Substitutions in a minibinder against a Hyphomonadaceae ABM domain-containing protein

The target is an ABM domain-containing protein from Hyphomonadaceae.

Target sequence: MHHQRLFQRRGGTRNVLVTFDVKPEYTDALIEAFLDVTPDSRGAPGNIRFDLYQAIEAPNTLVLFERWENVAAHEAHLAQDYNAPVSAVMADALEEPLSPATRILAVDASE

Starting binder sequence: MTKKERFKIVYYLVKLAIGKDRQRISDLSDKVFDKVEPIAEEEVKKYPDGEIPLEEYVEIVKKVLKEELQ

Co-folded model of the target and the binder:
């Protein structure tokens, strides 16, 4: 099997894309909970980006895009209690168990 | 968890249970929160760090909410 090589990889930022396939009855509450936590997340040390998207053609599909200066910053954010309300909604919100977040390389990101 | 974070958990679980009426959600959330907090305060004594696990807090909220909706 062929292995794809990462484009000119350098160490640095932690970047993740998380896709949520949300049960229809949970979508509105989950969006609200994410909006509520966004100021804390964006204010957390090392946050570069924390953005929630809703798919226009599939309104119960949400995507969270995160950029952090390093792995430690991302992990510190994940441990914060301000995430508890989102976690409480999330516990039963998904059609299927959450897939692992996709780690992505910032090839040419504006920030 | 802070008191604000605990109240938000109650608010969202009430919202999920009863839907769209913001005043009904707010009123029921106040009532549910007032009943949940003494129970959680007693349960926190089991934990050396003085913090109740999120999953246990959520289960307390769900139990109280179920009783309130009967």
């Amino acid at each position: 099997m062929h292995h794809q090589r990462l484009f000119q990889r350098r160490g640095g930022t932690r970047n993740v894309l998380v896709t949520f396939d949300v049960k229809p009855e949970y979508t509105d509450a989950l969006i609200e909970a994410f909006l509520d936590v966004t100021p804390d997340s964006r204010g957390a040390p090392g946050n570069i980006r924390f953005d929630l998207y809703q798919a226009i053609e599939a309104p119960n599909t949400l995507v969270l895009f995160e950029r952090w200066e390093n792995v430690a910053a991302h992990e510190a954010h994940l441990a914060q209690d301000y995430n508890a309300p989102v976690s409480a909604v999330m516990a039963d919100a998904l059609e299927e168990p959450l897939s692992p977040a996709t780690r992505i390389l910032a090839v040419d990101a504006s920030e | 968890m802070t008191k604000k974070e605990r109240f938000k958990i109650v608010y969202y679980l009430v919202k999920l249970a009863i839907g769209k009426d913001r005043q009904r959600i707010s009123d029921l959330s106040d009532k549910v929160f007032d009943k949940v907090e003494p129970i959680a305060e007693e349960e926190v004594k089991k934990y050396p760090d003085g913090e109740i696990p999120l999953e246990e807090y959520v289960e307390i909220v769900k139990k109280v909410l179920k009783e309130e909706l009967q």

All structures and binding effects described here are computed rather than measured, and may be mistaken.

The first variant changes the binder's E to T at position 5 and P to K at position 38, and is predicted to be advantageous. In the first helix, E5 touches the target's D81 and Y82 and hydrogen-bonds to the Y82 backbone, but places its negative charge beside D81. Neutral T5 rests against target P85 instead, and binder E51 also ceases to approach D81. Position 38 has no lasting target contact, so relief of repulsion is the likelier explanation. This becomes the working design.

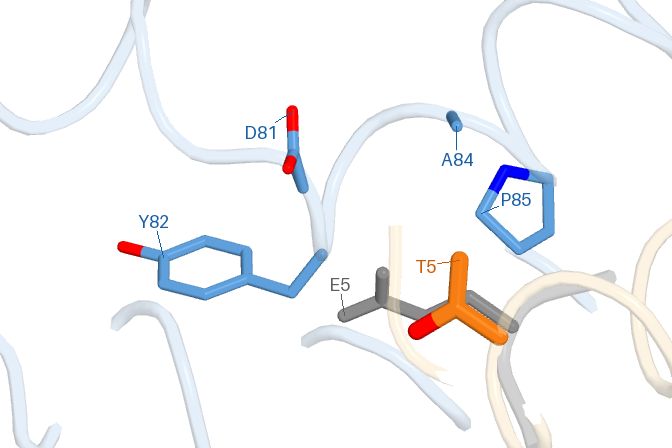
E to T at position 5 near target D81, Y82 and P85, with the old side chain gray, the new one orange and target residues blue. Only one of the repeated predictions is pictured each time, with dashes for its possible hydrogen bonds; the text follows the consensus of the predictions, so the two can differ.

Changing M to H at position 1 and Y to F at position 11 is predicted to be severely damaging. Binder M1 lies against target D81 and bonds to it through the backbone, while Y11 only grazes target E32. The variant cannot be placed reliably, leaving the cause unresolved, and is discarded.

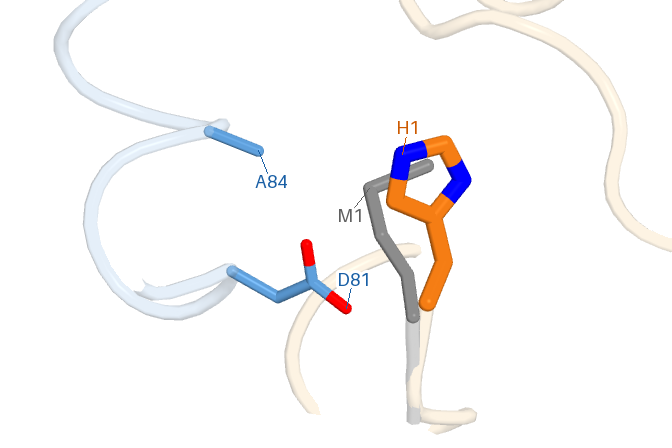
M to H at position 1, overlaid on the earlier pose, with target D81 and A84.

Next come K to L at position 8 and Y to W at position 11, a pair predicted to be damaging. Leucine keeps the contact with target P85 but cannot replace the salt bridge from binder K8 to target D36, a plausible cost. W11 finds no stable partner. Neither substitution is kept.

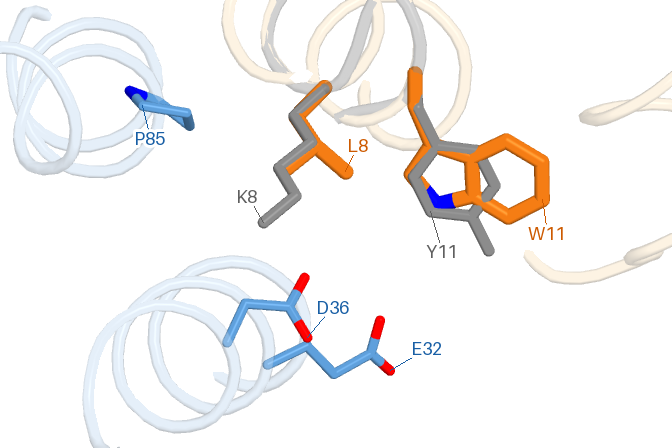
K to L at position 8 and Y to W at position 11, with target E32, D36 and P85.

With Y to R at position 11 and Y to W at position 12, the predicted effect is strongly damaging. Binder Y12 spans the target's E32, A33, P85 and V89 and hydrogen-bonds to D36. Tryptophan covers similar ground but loses that bond and P85, suggesting that ring size alone is insufficient. R11 makes no persistent contact, and the working design stands.

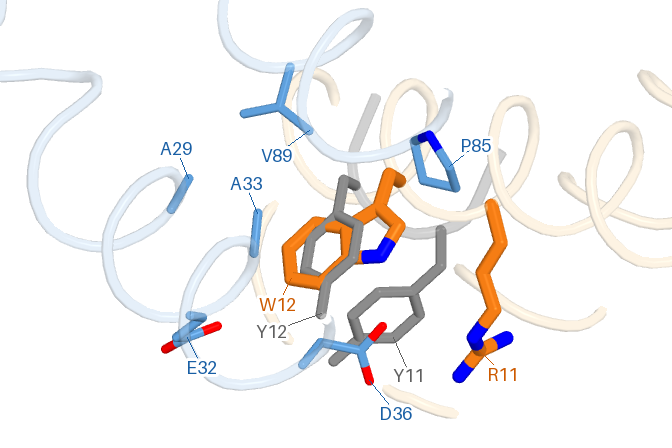
Y to W at position 12 and Y to R at position 11, with target E32, A33, D36, P85 and V89.

A variant with M to Q at position 1 and Y to L at position 12 is predicted to be severely damaging. No dependable binding arrangement emerges. Leucine lacks tyrosine's ring and hydroxyl, which may matter, but its effect cannot be separated from that of Q1. Both are dropped.

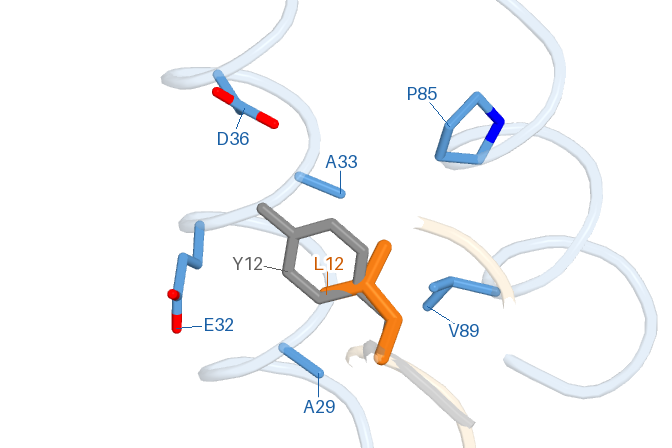
Y to L at position 12, overlaid on the earlier pose, with target E32, A33, D36, P85 and V89.

Substituting K to P at position 8 and L to F at position 16 is also predicted to be highly damaging. The modelled placement is uncertain. Proline removes the charge facing target D36 and may distort the first helix, while phenylalanine adds bulk where L16 meets target Y26 and A29. The variant is set aside.

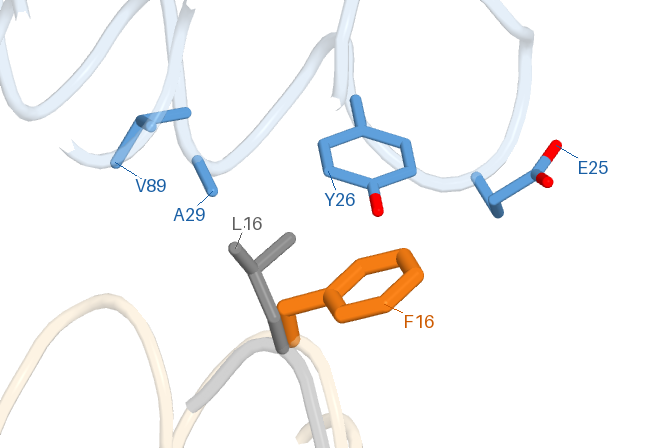
L to F at position 16, with target Y26, A29 and V89.

K to L at position 15 with L to W at position 16 is predicted to be very damaging. Again no trustworthy complex results. Leucine cannot form the salt bridge that binder K15 makes with target E32, and tryptophan may be too bulky beside target Y26. Neither is retained.

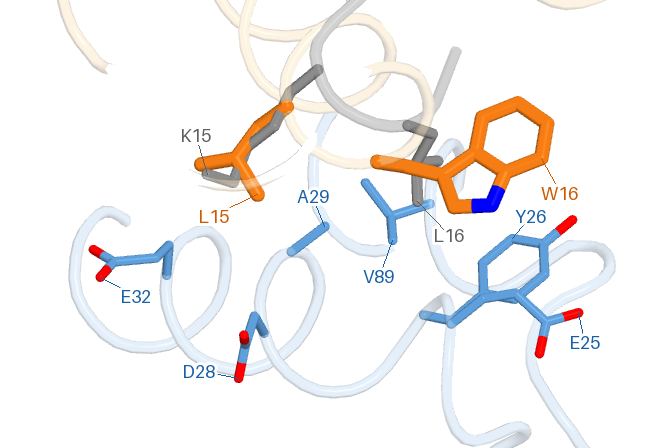
L to W at position 16 and K to L at position 15, with target Y26, A29 and E32.

The combination of T to I at position 5 and L to K at position 16 is predicted to be tolerated, with essentially no change. I5 adds contact with target D81, and K16 keeps target Y26 while trading A29 for E25. The hydrogen bonds from binder M1 and Y12 disappear, so gains may offset losses. The working design is unchanged.

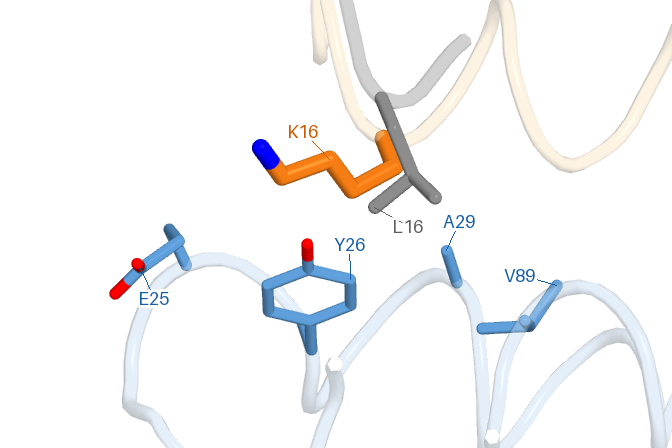
L to K at position 16, with target E25, Y26 and A29.

Changing I to V at position 9 and K to V at position 62 is predicted to be damaging. The shorter V9 keeps target A84 and P85 but no longer reaches A88. In the third helix, V62 forfeits the salt bridge to target D92. Either loss could be responsible, and both substitutions are rejected.

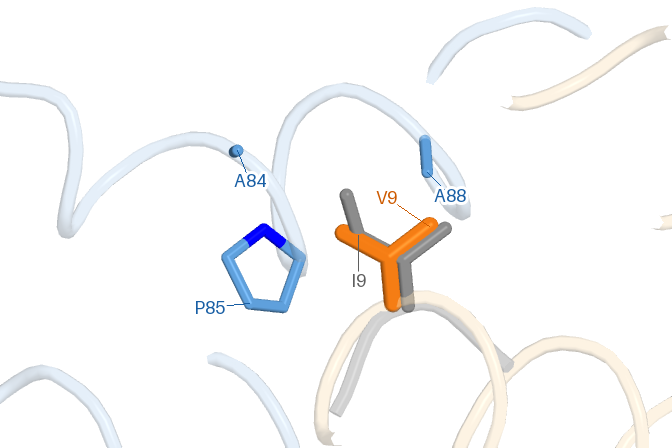
I to V at position 9, with target A84, P85 and A88.

For Y to V at position 12 and K to Q at position 15, the prediction is severely damaging. V12 retains only target V89, and Q15 only target A29, so the polar links to D36 and E32 both vanish. A new salt bridge from binder K20 to target D28 apparently cannot compensate. The pair is not adopted.

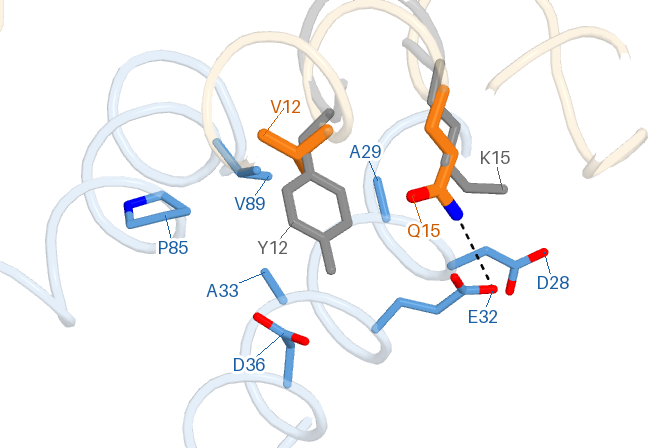
Y to V at position 12 and K to Q at position 15, with target A29, E32, D36 and V89.

M to I at position 1 with Y to N at position 12 is likewise predicted to be strongly damaging. I1 still touches target D81 but loses the backbone bond. N12 bonds to the backbone of target P85 and meets V89, yet seems too short to span across to E32, A33 and D36. The variant is discarded.

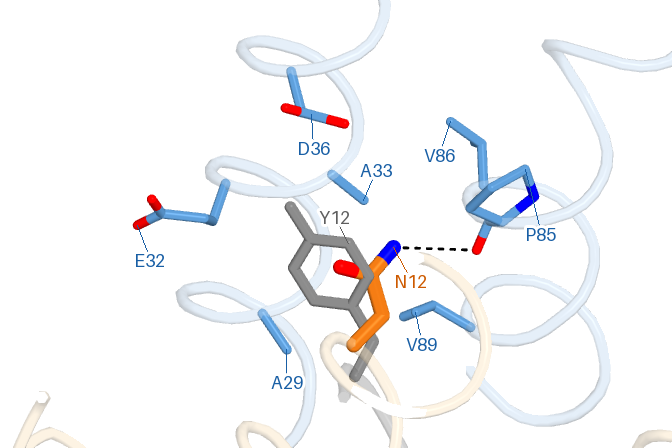
Y to N at position 12, with target E32, A33, D36, P85 and V89.

In the third helix, L to F at position 54 and V to Y at position 58 are predicted to be tolerated, leaving binding about the same. The rings extend contact from the target's A84 and A88 to S87 and A91. Extra coverage of this edge appears to bring little, and the working design stays.

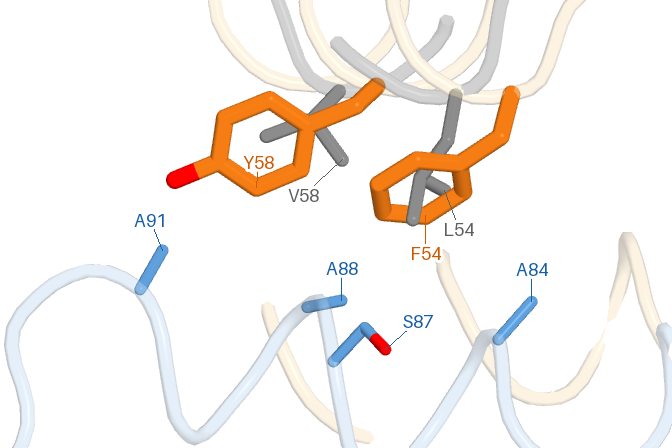
L to F at position 54 and V to Y at position 58, with target A84, S87, A88 and A91.

Y to N at position 11 with Y to F at position 12 is predicted to be highly damaging. F12 keeps target E32, A33 and V89 but has no hydroxyl for D36. The binder shifts, and its K8 loses the salt bridge to D36 as well. This suggests the hydroxyl helps position the helix, although N11, which has no stable contact, could contribute. Both are dropped.

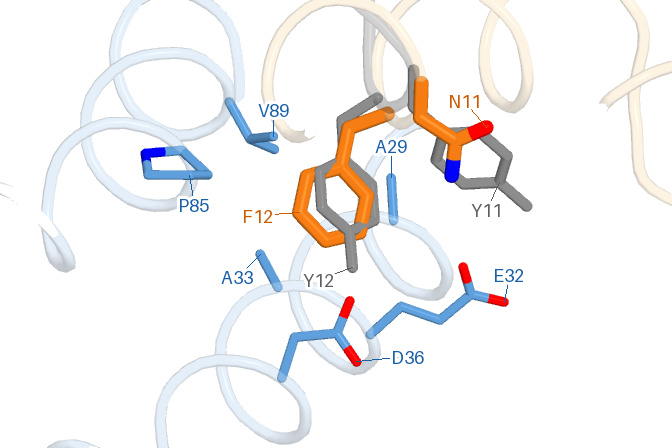
Y to F at position 12 and Y to N at position 11, with target E32, A33, D36 and V89.

Changing L to M at position 16 and R to K at position 22 is predicted to be advantageous. Methionine keeps target Y26, gives up A29 and reaches V89, D92 and A93. Position 22 stays off the interface, so the better fit of a flexible, unbranched chain is the probable source. This variant becomes the working design.

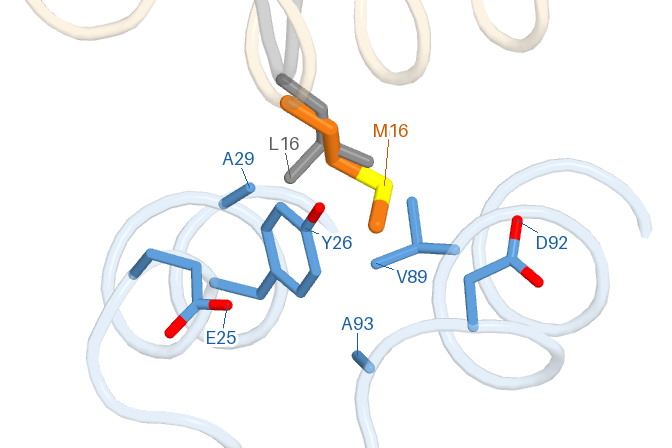
L to M at position 16, with target Y26, A29, V89, D92 and A93.

K to R at position 8 with Y to K at position 12 is predicted to be damaging. Both new residues form salt bridges with target D36, but R8 loses P85 and K12 loses E32. Lysine may partly imitate tyrosine's reach and polar tip without matching its flat surface. Neither is carried forward.

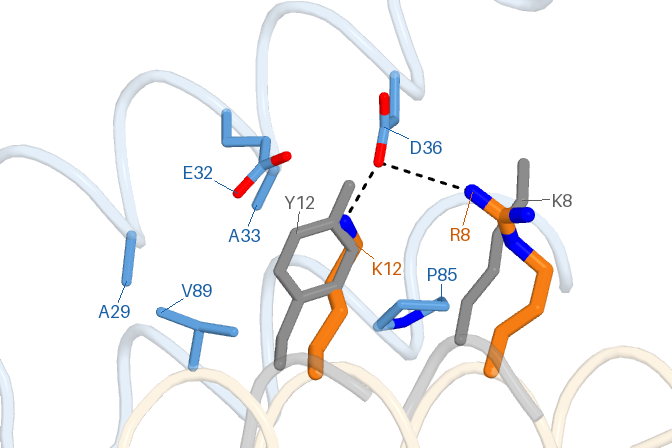
Y to K at position 12 and K to R at position 8, with target E32, D36, P85 and V89.

The predicted effect of V to N at position 58 and K to I at position 62 is damaging. Position 58 only brushes target A88 before and after, whereas I62 abandons the salt bridge to target D92, the more evident cost. The working design is retained.

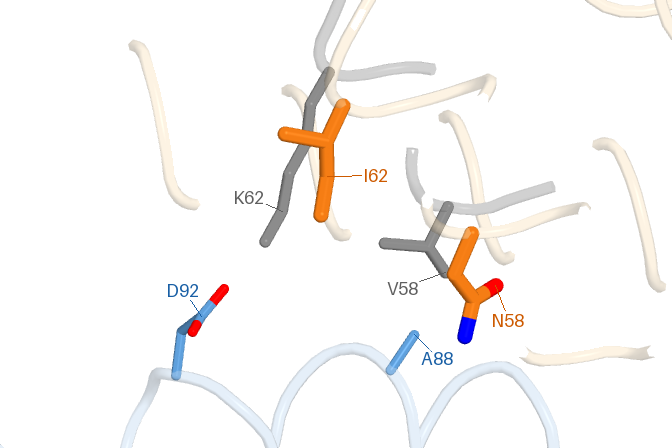
V to N at position 58 and K to I at position 62, with target A88 and D92.

In the second helix, R to K at position 24 and K to P at position 38 are predicted to be advantageous. Neither position engages the target consistently, so the contacts do not explain the gain. The variant, which restores the original P38, becomes the working design.

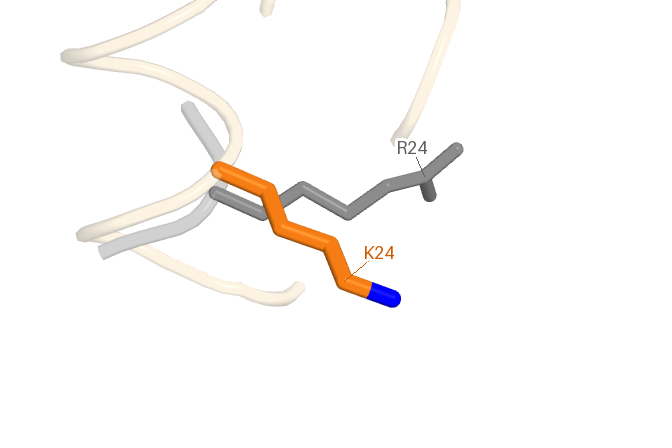
R to K at position 24, with no target residue near enough to be drawn.

K to R at position 8 with Y to I at position 12 is predicted to be severely damaging. R8 moves its salt bridge to target D40 and bonds to the D36 backbone. I12 keeps target E32 and V89 but loses A33 and D36, while binder M16 leaves target D92 and A93. The centre of the interface appears to loosen, and the pair is rejected.

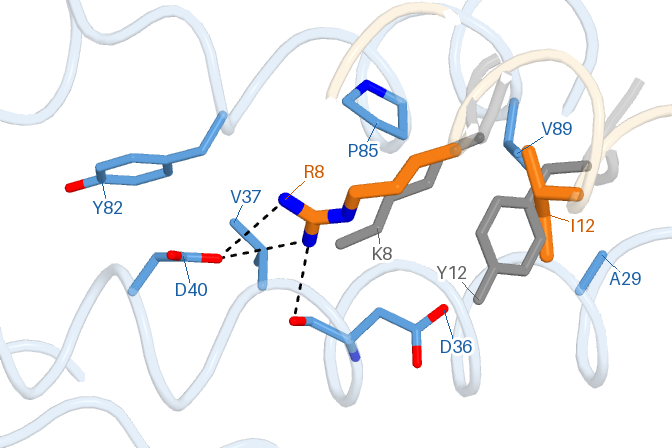
Y to I at position 12 and K to R at position 8, with target D36, D40, P85 and V89.

Changing K to R at position 15 and L to A at position 54 is predicted to be advantageous. Arginine preserves the contact with target A29 and the salt bridge to E32, while A54 withdraws almost entirely from target A84. Binder Y12 gains a hydrogen bond to the E32 backbone, which may help, but neither substitution can be credited alone. Both are kept.

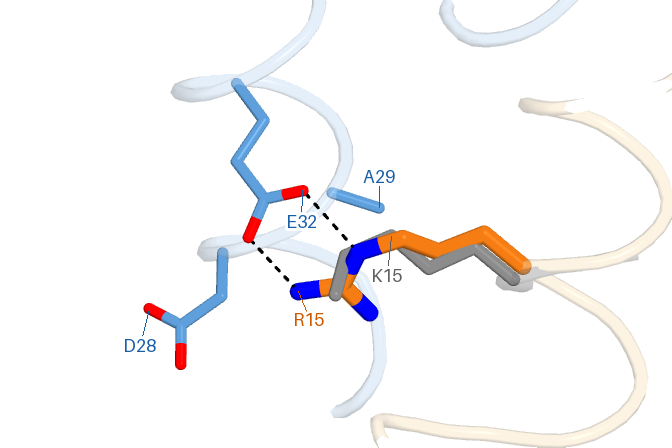
K to R at position 15, with target D28, A29 and E32.

This last variant is the best overall, with a confidently modelled interface and far better predicted binding than the starting design. It differs from the start by T5, R15, M16, K22, K24 and A54.

Final binder sequence: MTKKTRFKIVYYLVRMAIGKDKQKISDLSDKVFDKVEPIAEEEVKKYPDGEIPAEEYVEIVKKVLKEELQ

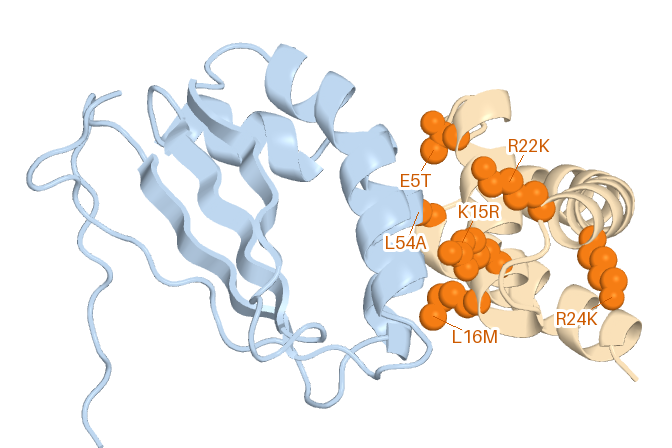
The final complex, with the target pale blue, the binder pale orange and side chains that differ from the start as orange spheres.

The predictions favor a binder whose first helix covers the target's nonpolar A29, A33, A84, P85 and V89 while pairing with the surrounding acids. Tyrosine is preferred at binder position 12, offering a ring for A33 and V89 and a hydroxyl for D36; every variant replacing it fares worse, though each carries a second substitution. Position 16 suits flexible methionine between target Y26 and A93, position 9 isoleucine against A84 and P85, and position 5 a neutral residue near D81, where binder M1 also rests. Positive side chains are favored at positions 8, 15 and 62, facing target D36, E32 and D92, and binder K20 adds a salt bridge to D28. The predictions argue against removing the charges at 8, 15 and 62, placing an acid beside D81, or introducing proline at position 8 or aromatic bulk at position 16, and they show no reward for enlarging positions 54 and 58.